Mutations in a nanobody designed against a CENP-V/GFA domain-containing protein

The target is a CENP-V/GFA domain-containing protein from Gammaproteobacteria.

Target sequence: MKHTLETYKGSCLCKEISFEVHGFEQHIAHCHCSMCRKFHGSAYGTLAKVHELTWLSGKELLKEYVAPNGTTRTFCSHCGSSIGFRSKGCSLSEIELALALFDEDIPVQIDAHIFTDYKSNWDEITSALPQYQEGRKLPD

Starting nanobody, numbered sequentially along the chain: EVQLQASGGGLVQAGGSLRLSCAASRSIREFLSMGWYRQAPGKQRELVASIMSDGSPYYPDSVKGRFAISRDNAENTVYLQMNSLKPEDTAVYYCNTFNPNEPAFWGQGTQVTVSS

Folding the sequences together gives this model.
Amino acid sequence: MKHTLETYKGSCLCKEISFEVHGFEQHIAHCHCSMCRKFHGSAYGTLAKVHELTWLSGKELLKEYVAPNGTTRTFCSHCGSSIGFRSKGCSLSEIELALALFDEDIPVQIDAHIFTDYKSNWDEITSALPQYQEGRKLPD
Amino acid sequence: EVQLQASGGGLVQAGGSLRLSCAASRSIREFLSMGWYRQAPGKQRELVASIMSDGSPYYPDSVKGRFAISRDNAENTVYLQMNSLKPEDTAVYYCNTFNPNEPAFWGQGTQVTVSS
């Protein structure tokens, strides 16, 4: 019988912060909003809601930026790696993690681009994935 | 702004059942997933069930097989059926919404107390 109770590990650039998760919620998008672009230093940010997050090391190095609207972005205080995002009222255990941090292949697929109204002009979306000018719209 | 109202908590004997409801002020079709969390005194809030817009559920091992999450799009409500309750299930239960990179909305908690 194939065992499906695997964990997936990730770490920041300096490796001092490390973690593991047991799974990912589906429907992960590339977010082109200006805050994601600035926080990730990139054309977009890609974060996922995860299941059963455990911090294996370096939790004390996590540092937070709280935006005026109460959203919190978390990064490594040593190396600057963008770690995650949480909305107002969510605790650290409910953080969305940056997919770029995982040190192994993970069982996810990106299925959309969101907030494309805020995309940088120097980046071109060439995939056939659905694009949403704002947040994802779900069918009725 | 979305308002969520969690209800259905109470006092129940070990081995008993409760059904929690989370009624939303807007269509729940707008959210990629909705979830139930619980927090016992002195502990971190933890996920106990989530359900995707397509109906796919997730449960951590601590409740798998005992809890069932479901959704009713017509009533804009998500339910948590809790069976075979144990004293360690005693907590305040909260529901929320999730969309990637967007604000989550949280309901007020409903107390569940399981007596031995």
């Amino acid at each position: 019988m194939k065992h499906t109770l695997e964990t997936y590990k990730g770490s920041c650039l300096c490796k001092e912060i490390s973690f593991e998760v047991h799974g990912f919620e589906q429907h992960i998008a590339h977010c082109h909003c200006s805050m994601c672009r600035k926080f990730h230093g990139s054309a977009y940010g890609t974060l996922a809601k995860v299941h059963e997050l455990t911090w294996l090391s370096g939790k004390e190095l996590l540092k937070e930026y709280v935006a005026p609207n109460g959203t919190t972005r978390t990064f490594c205080s040593h190396c600057g790696s963008s770690i995650g995002f949480r909305s107002k009222g969510c605790s650290l255990s409910e953080i969305e993690l940056a997919l770029a941090l995982f040190d192994e292949d993970i069982p996810v697929q990106i299925d959309a681009h969101i907030f494309t109204d805020y995309k940088s002009n120097w980046d071109e979306i060439t995939s056939a994935l659905p694009q949403y000018q704002e947040g994802r719209k779900l069918p009725d | 702004e979305v308002q969520l109202q969690a209800s259905g908590g109470g006092l129940v004997q070990a081995g008993g059942s409760l059904r929690l409801s989370c009624a939303a002020s807007r269509s729940i079709r707008e959210f990629l997933s909705m979830g139930w969390y619980r927090q016992a005194p002195g502990k971190q809030r933890e996920l106990v069930a989530s359900i995707m817009s397509d109906g796919s559920p997730y449960y951590p091992d601590s409740v798998k097989g005992r809890f069932a999450i479901s959704r009713d799009n017509a009533e804009n409500t998500v339910y948590l059926q809790m069976n075979s309750l144990k004293p360690e299930d005693t907590a305040v239960y909260y529901c929320n919404t999730f969309n990637p990179n967007e604000p989550a909305f949280w309901g007020q908690g409903t107390q569940v107390t399981v007596s031995s």

All structures and binding effects described here are computed rather than measured.

1. The first mutant carries p.Ser33Leu in CDR1 and p.Glu102Thr in CDR3. Initially, Ser33 hydrogen-bonds to target Glu25 and Glu102 rests against target Phe115. The pair is predicted to be strongly affinity-reducing and is discarded. No reliable pose emerges, so the loss of serine's hydroxyl is only a possible cause.

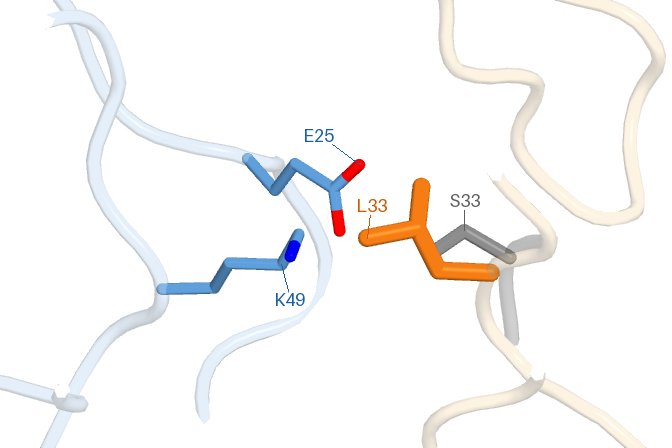
Mutation p.Ser33Leu overlaid on the earlier pose near target Glu25 and Lys49, with the old side chain gray, the new orange and target residues blue. The close-ups each come from a single predicted structure, whose polar contacts are dashed; only those that persist from model to model count as bonds in the text.

2. Mutations p.Glu102Asp and p.Ala104Ser alter CDR3, where Glu102 contacts target Phe115 and the Ala104 backbone hydrogen-bonds to target Ser87. Together they are a predicted loss for binding. Ser104 keeps that bond, while the shorter Asp102 only grazes the target. Binder Asn101 loses its backbone bond to target Glu96, which may explain the decline.

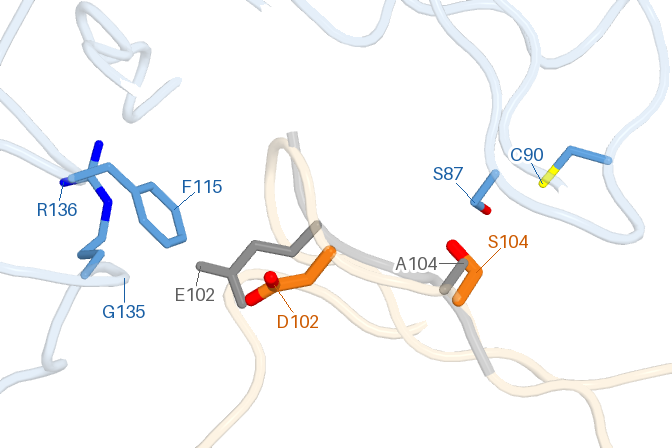
Mutations p.Glu102Asp and p.Ala104Ser with target Ser87 and Phe115.

3. Here p.Tyr58Ser accompanies p.Glu102Arg. Tyr58, in CDR2, lies against target His51 and hydrogen-bonds to Glu52, while Glu102 touches target Phe115. Next to the working design, still the starting sequence, the mutant is predicted to bind far worse. It cannot be placed reliably, and either ring removal or charge reversal could be responsible.

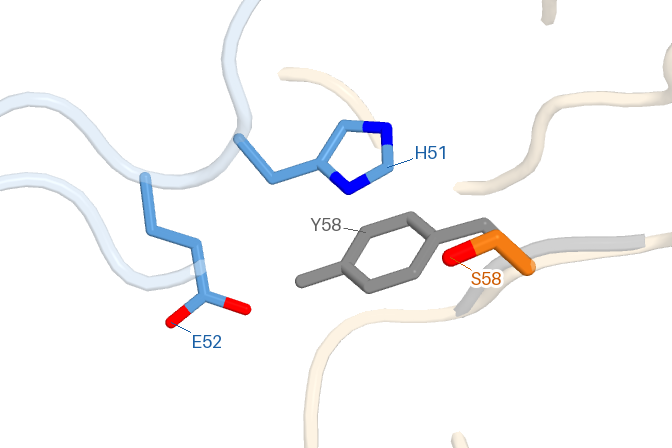
Mutation p.Tyr58Ser overlaid on the earlier pose near target His51 and Glu52.

4. Mutations p.Ser53Tyr in CDR2 and p.Pro100Asp in CDR3 replace a serine that grazes target Leu138 and a proline that skims target His27, Glu96 and Ile114. Predicted binding is greatly improved, and this becomes the working design. Tyr53 settles against target His27, Leu138 and Pro139, and Asp100 forms a salt bridge with target Arg136. Together these plausibly outweigh binder Arg29's lost contact with target Asp140.

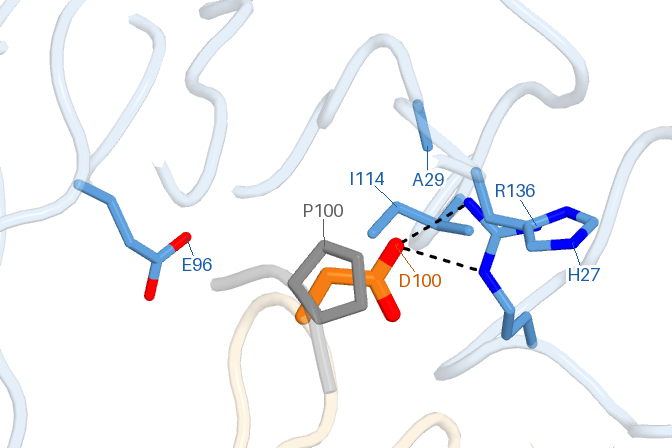
Mutation p.Pro100Asp with target His27, Glu96, Ile114 and Arg136.

5. This mutant combines p.Asn101Gln and p.Ala104Ser in CDR3. Asn101 contacts target Cys31, and the Ala104 backbone bonds to target Ser87. Stronger binding is expected, and both mutations are kept. The longer Gln101 also reaches target Leu47 and Phe85 and hydrogen-bonds to Glu96 through backbone and side chain. Ser104 adds a second bond to target Ser87, so either mutation may contribute.

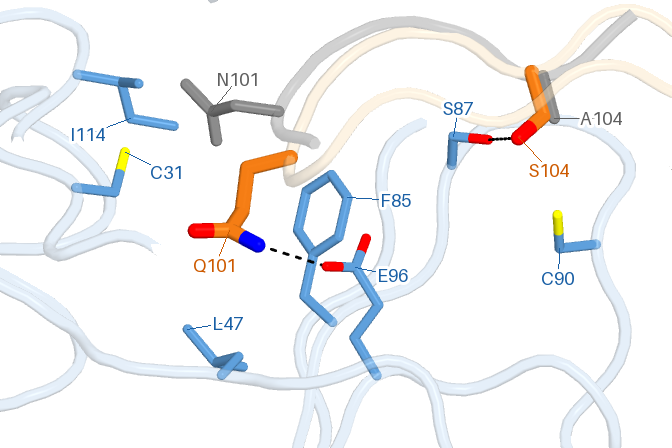
Mutations p.Asn101Gln and p.Ala104Ser with target Leu47, Phe85, Ser87 and Glu96.

6. Mutations p.Phe31Met and p.Tyr53Phe replace a CDR1 ring that brushes target Leu138 and the tyrosine lying on target His27, Leu138 and Pro139. The change is computed to be affinity-reducing. Both positions keep their contacts, which leaves no local explanation. Binder Asp100, however, loses its bridge to target Arg136 and sits near the like-charged target Glu96, suggesting an indirect cost.

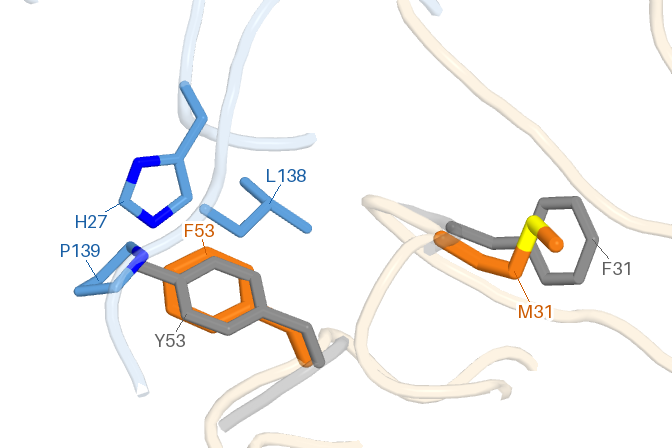
Mutations p.Phe31Met and p.Tyr53Phe with target His27, Leu138 and Pro139.

7. In CDR3, p.Phe98Val replaces a ring resting on target Lys49 and Glu96, and p.Gln101Phe replaces the glutamine bonded to that same glutamate. The pair is a large predicted loss for binding. Val98 retains only target Lys49, while Phe101 gains target Cys36 and Ile114 but forfeits both hydrogen bonds. Extra nonpolar contact apparently cannot compensate for releasing target Glu96.

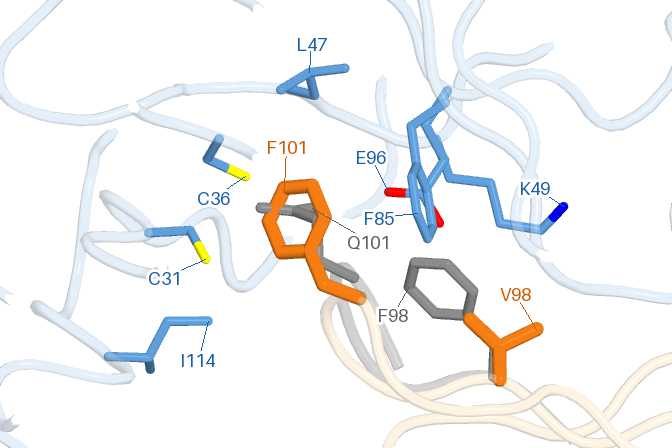
Mutations p.Phe98Val and p.Gln101Phe with target Cys36, Lys49, Glu96 and Ile114.

8. Next, p.Leu32Ile joins p.Asp100Glu. Leu32, in CDR1, touches target His27 and Arg136, the salt-bridge partner of binder Asp100. The mutant is predicted to bind about as well as the working design, which is retained. Ile32 trades target Arg136 for Leu138, and Glu100 keeps the bridge while reaching target Ile114. Conserved chemistry probably explains the similar outcome.

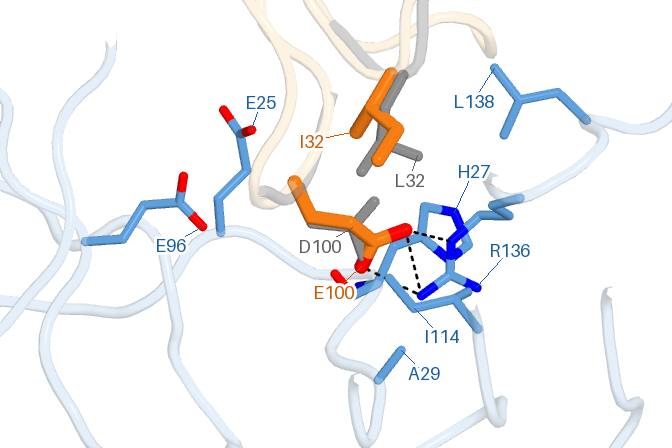
Mutations p.Leu32Ile and p.Asp100Glu with target His27, Ile114, Arg136 and Leu138.

9. Mutations p.Phe31Leu and p.Phe98Ile remove two rings, the first scarcely reaching target Leu138 and the second contacting target Lys49 and Glu96. Predicted binding is greatly weakened, with no dependable pose. Position 98 is the likelier cause, since branched isoleucine may poorly replace a flat ring in close contact with the target.

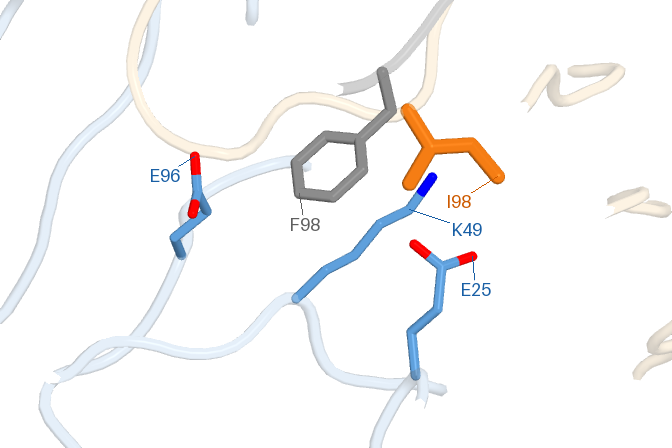
Mutation p.Phe98Ile overlaid on the earlier pose near target Glu25, Lys49 and Glu96.

10. This mutant carries p.Tyr53Lys and p.Phe98Tyr. Tyr53 covers target His27, Leu138 and Pro139, and Phe98 meets target Lys49 and Glu96. Much weaker binding is expected than for the working design. Without a trustworthy pose, losing the ring at 53 and crowding in a hydroxyl at 98 both remain conjectural causes.

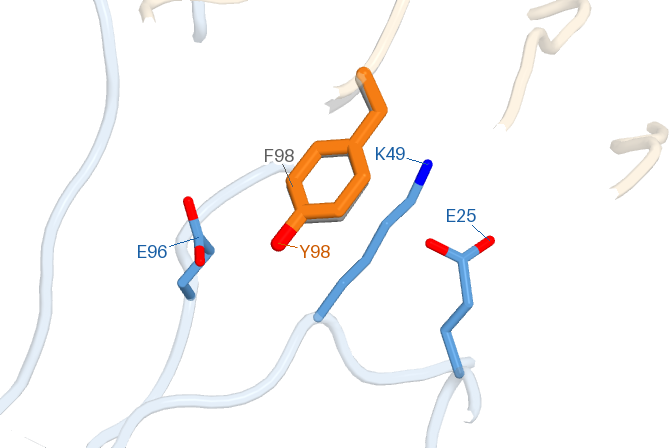
Mutation p.Phe98Tyr overlaid on the earlier pose near target Glu25, Lys49 and Glu96.

11. Mutation p.Tyr58Glu alters the partner of target His51 and Glu52, and p.Asp100Asn that of target Arg136. The combination is modelled as strongly affinity-reducing. Glu58 still touches target His51 but loses the bond to Glu52, which it may repel. Neutral Asn100 hydrogen-bonds to target Arg136 and the His27 backbone, probably a poor exchange for a salt bridge.

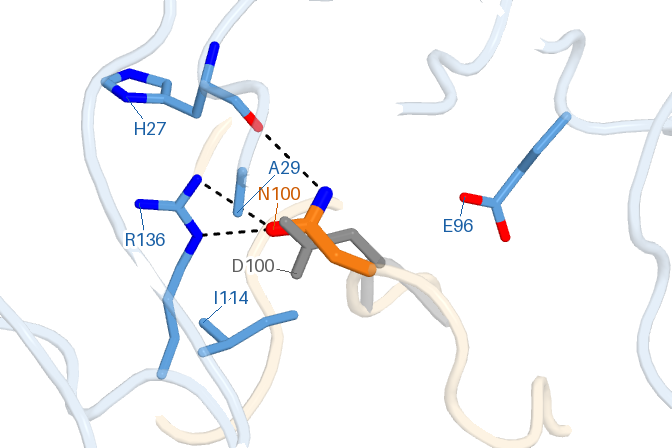
Mutation p.Asp100Asn with target His27 and Arg136.

12. Mutations p.Leu32Lys and p.Tyr53His replace a leucine touching target His27 and Arg136 and a tyrosine touching target His27, Leu138 and Pro139. They are predicted to be roughly binding-neutral and are not kept. Lys32 forms a salt bridge with target Glu25 and bonds to the target backbone at Gln26 and His27. His53 no longer contacts target His27, so gains and losses may cancel.

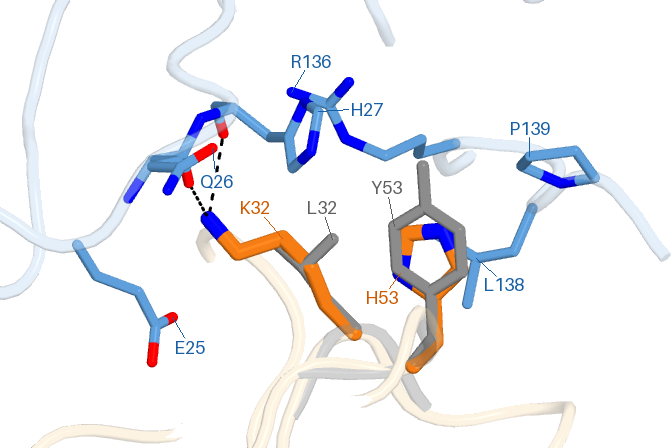
Mutations p.Leu32Lys and p.Tyr53His with target Glu25, Gln26, His27 and Leu138.

13. Here p.Asp100Glu is paired with p.Glu102Gly, at positions contacting target Arg136 and Phe115, respectively. The mutant is predicted to bind better than the working design and replaces it. Glu100 keeps the salt bridge and adds target Ile114, while Gly102 makes little contact and binder Ser104 loses its side-chain bond. Since Glu100 brings no net gain in mutant 8, glycine's flexibility may help, although neither mutation is tested alone.

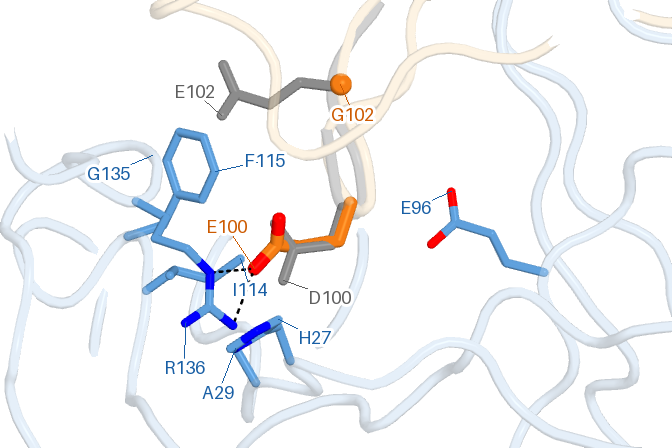
Mutations p.Asp100Glu and p.Glu102Gly with target Ile114, Phe115 and Arg136.

14. Mutation p.Met52Leu changes a CDR2 residue lying against target Glu25 and His27, and p.Phe98Arg changes the ring beside target Lys49 and Glu96. Computed binding is sharply weakened, and no credible pose results. Arginine might be repelled by target Lys49, or branched leucine might fit less readily than flexible methionine.

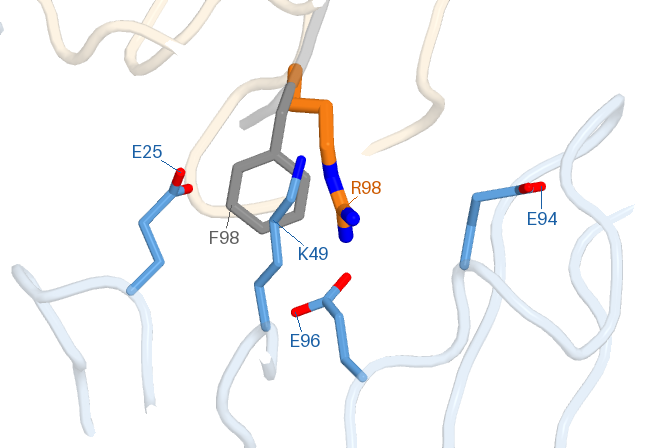
Mutation p.Phe98Arg overlaid on the earlier pose near target Lys49, Glu94 and Glu96.

15. Mutations p.Gly102Asn and p.Ser104Lys replace a glycine skimming target Phe85 and Ser87 and a serine whose backbone bonds to target Ser87. The mutant is expected to show far weaker binding. Its placement is too uncertain to assign contacts, though larger side chains could disturb the shape of CDR3.

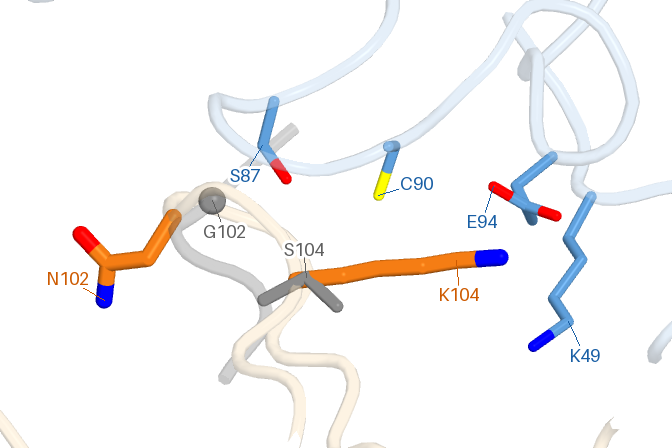
Mutations p.Gly102Asn and p.Ser104Lys overlaid on the earlier pose near target Ser87 and Cys90.

16. In CDR2, p.Tyr53Leu and p.Tyr58Pro replace one tyrosine on target His27, Leu138 and Pro139 and another on target His51 and Glu52. The change is predicted to be strongly affinity-reducing. Leu53 retains only target Leu138, and Pro58 hardly reaches target His51. Lost ring packing and the missing bond to target Glu52 are likely causes.

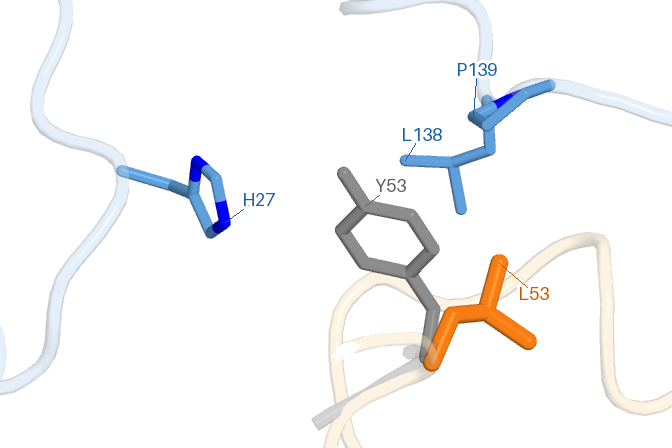
Mutation p.Tyr53Leu with target His27, Leu138 and Pro139.

17. Mutations p.Glu100Gln and p.Ser104Leu replace the glutamate paired with target Arg136 and the serine bonded to target Ser87. They are a predicted loss for binding. Gln100 exchanges the salt bridge for bonds to the target backbone at Ala29 and Leu47, and Leu104 trades target Ser87 for Cys90. The missing charge pair plausibly contributes, as may binder Gln101's lost side-chain bond to target Glu96.

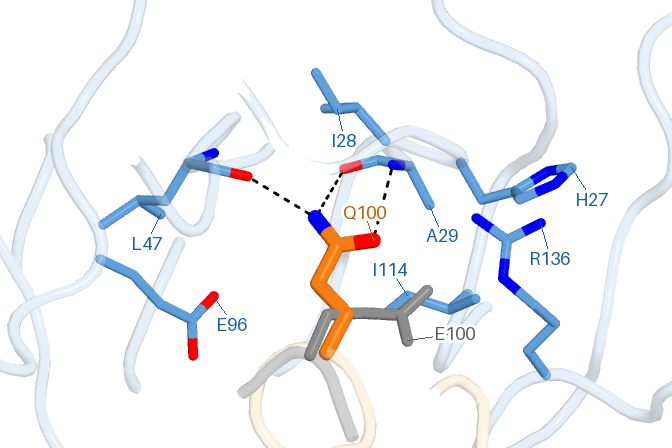
Mutation p.Glu100Gln with target Ala29, Leu47, Glu96 and Arg136.

The best design overall is mutant 13, which carries p.Ser53Tyr, p.Pro100Glu, p.Asn101Gln, p.Glu102Gly and p.Ala104Ser relative to the start. Its interface is modelled with confidence, and it is predicted to bind far better than the starting nanobody.

Final sequence: EVQLQASGGGLVQAGGSLRLSCAASRSIREFLSMGWYRQAPGKQRELVASIMYDGSPYYPDSVKGRFAISRDNAENTVYLQMNSLKPEDTAVYYCNTFNEQGPSFWGQGTQVTVSS

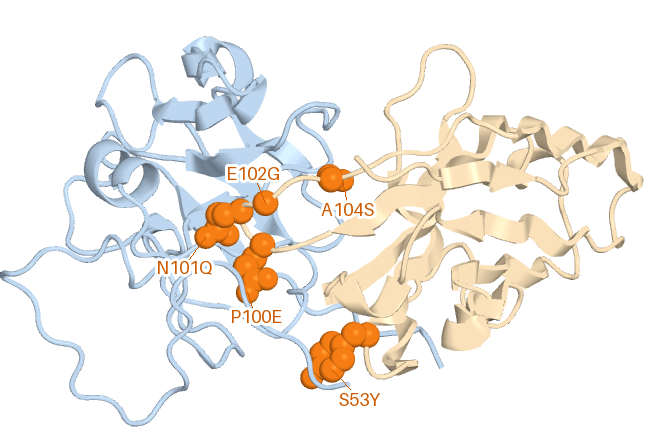
The final complex, with the target pale blue, the binder pale orange and side chains differing from the start as orange spheres.

Against this target, the predictions favor three aromatic binder residues: Tyr53 on target His27, Leu138 and Pro139, Tyr58 on target His51 and Glu52, and Phe98 on target Lys49 and Glu96. In CDR3 they also favor an acidic residue at 100 to pair with target Arg136, glutamine at 101 to hydrogen-bond with target Glu96, and small residues at 102 and 104. Binder Leu32, Ser33 and Met52 cover the target's Glu25 and His27. The framework residues Tyr37, Arg45 and Trp106, never varied, engage target Lys49 and the loop from Gly89 to Glu94.

The predictions disfavor replacing binder Phe98 or Tyr58, neutralizing position 100, or placing bulky side chains at 104. Because every mutant carries two mutations, these preferences are inferred from pairs, and they are firmest where an outcome recurs with different partners.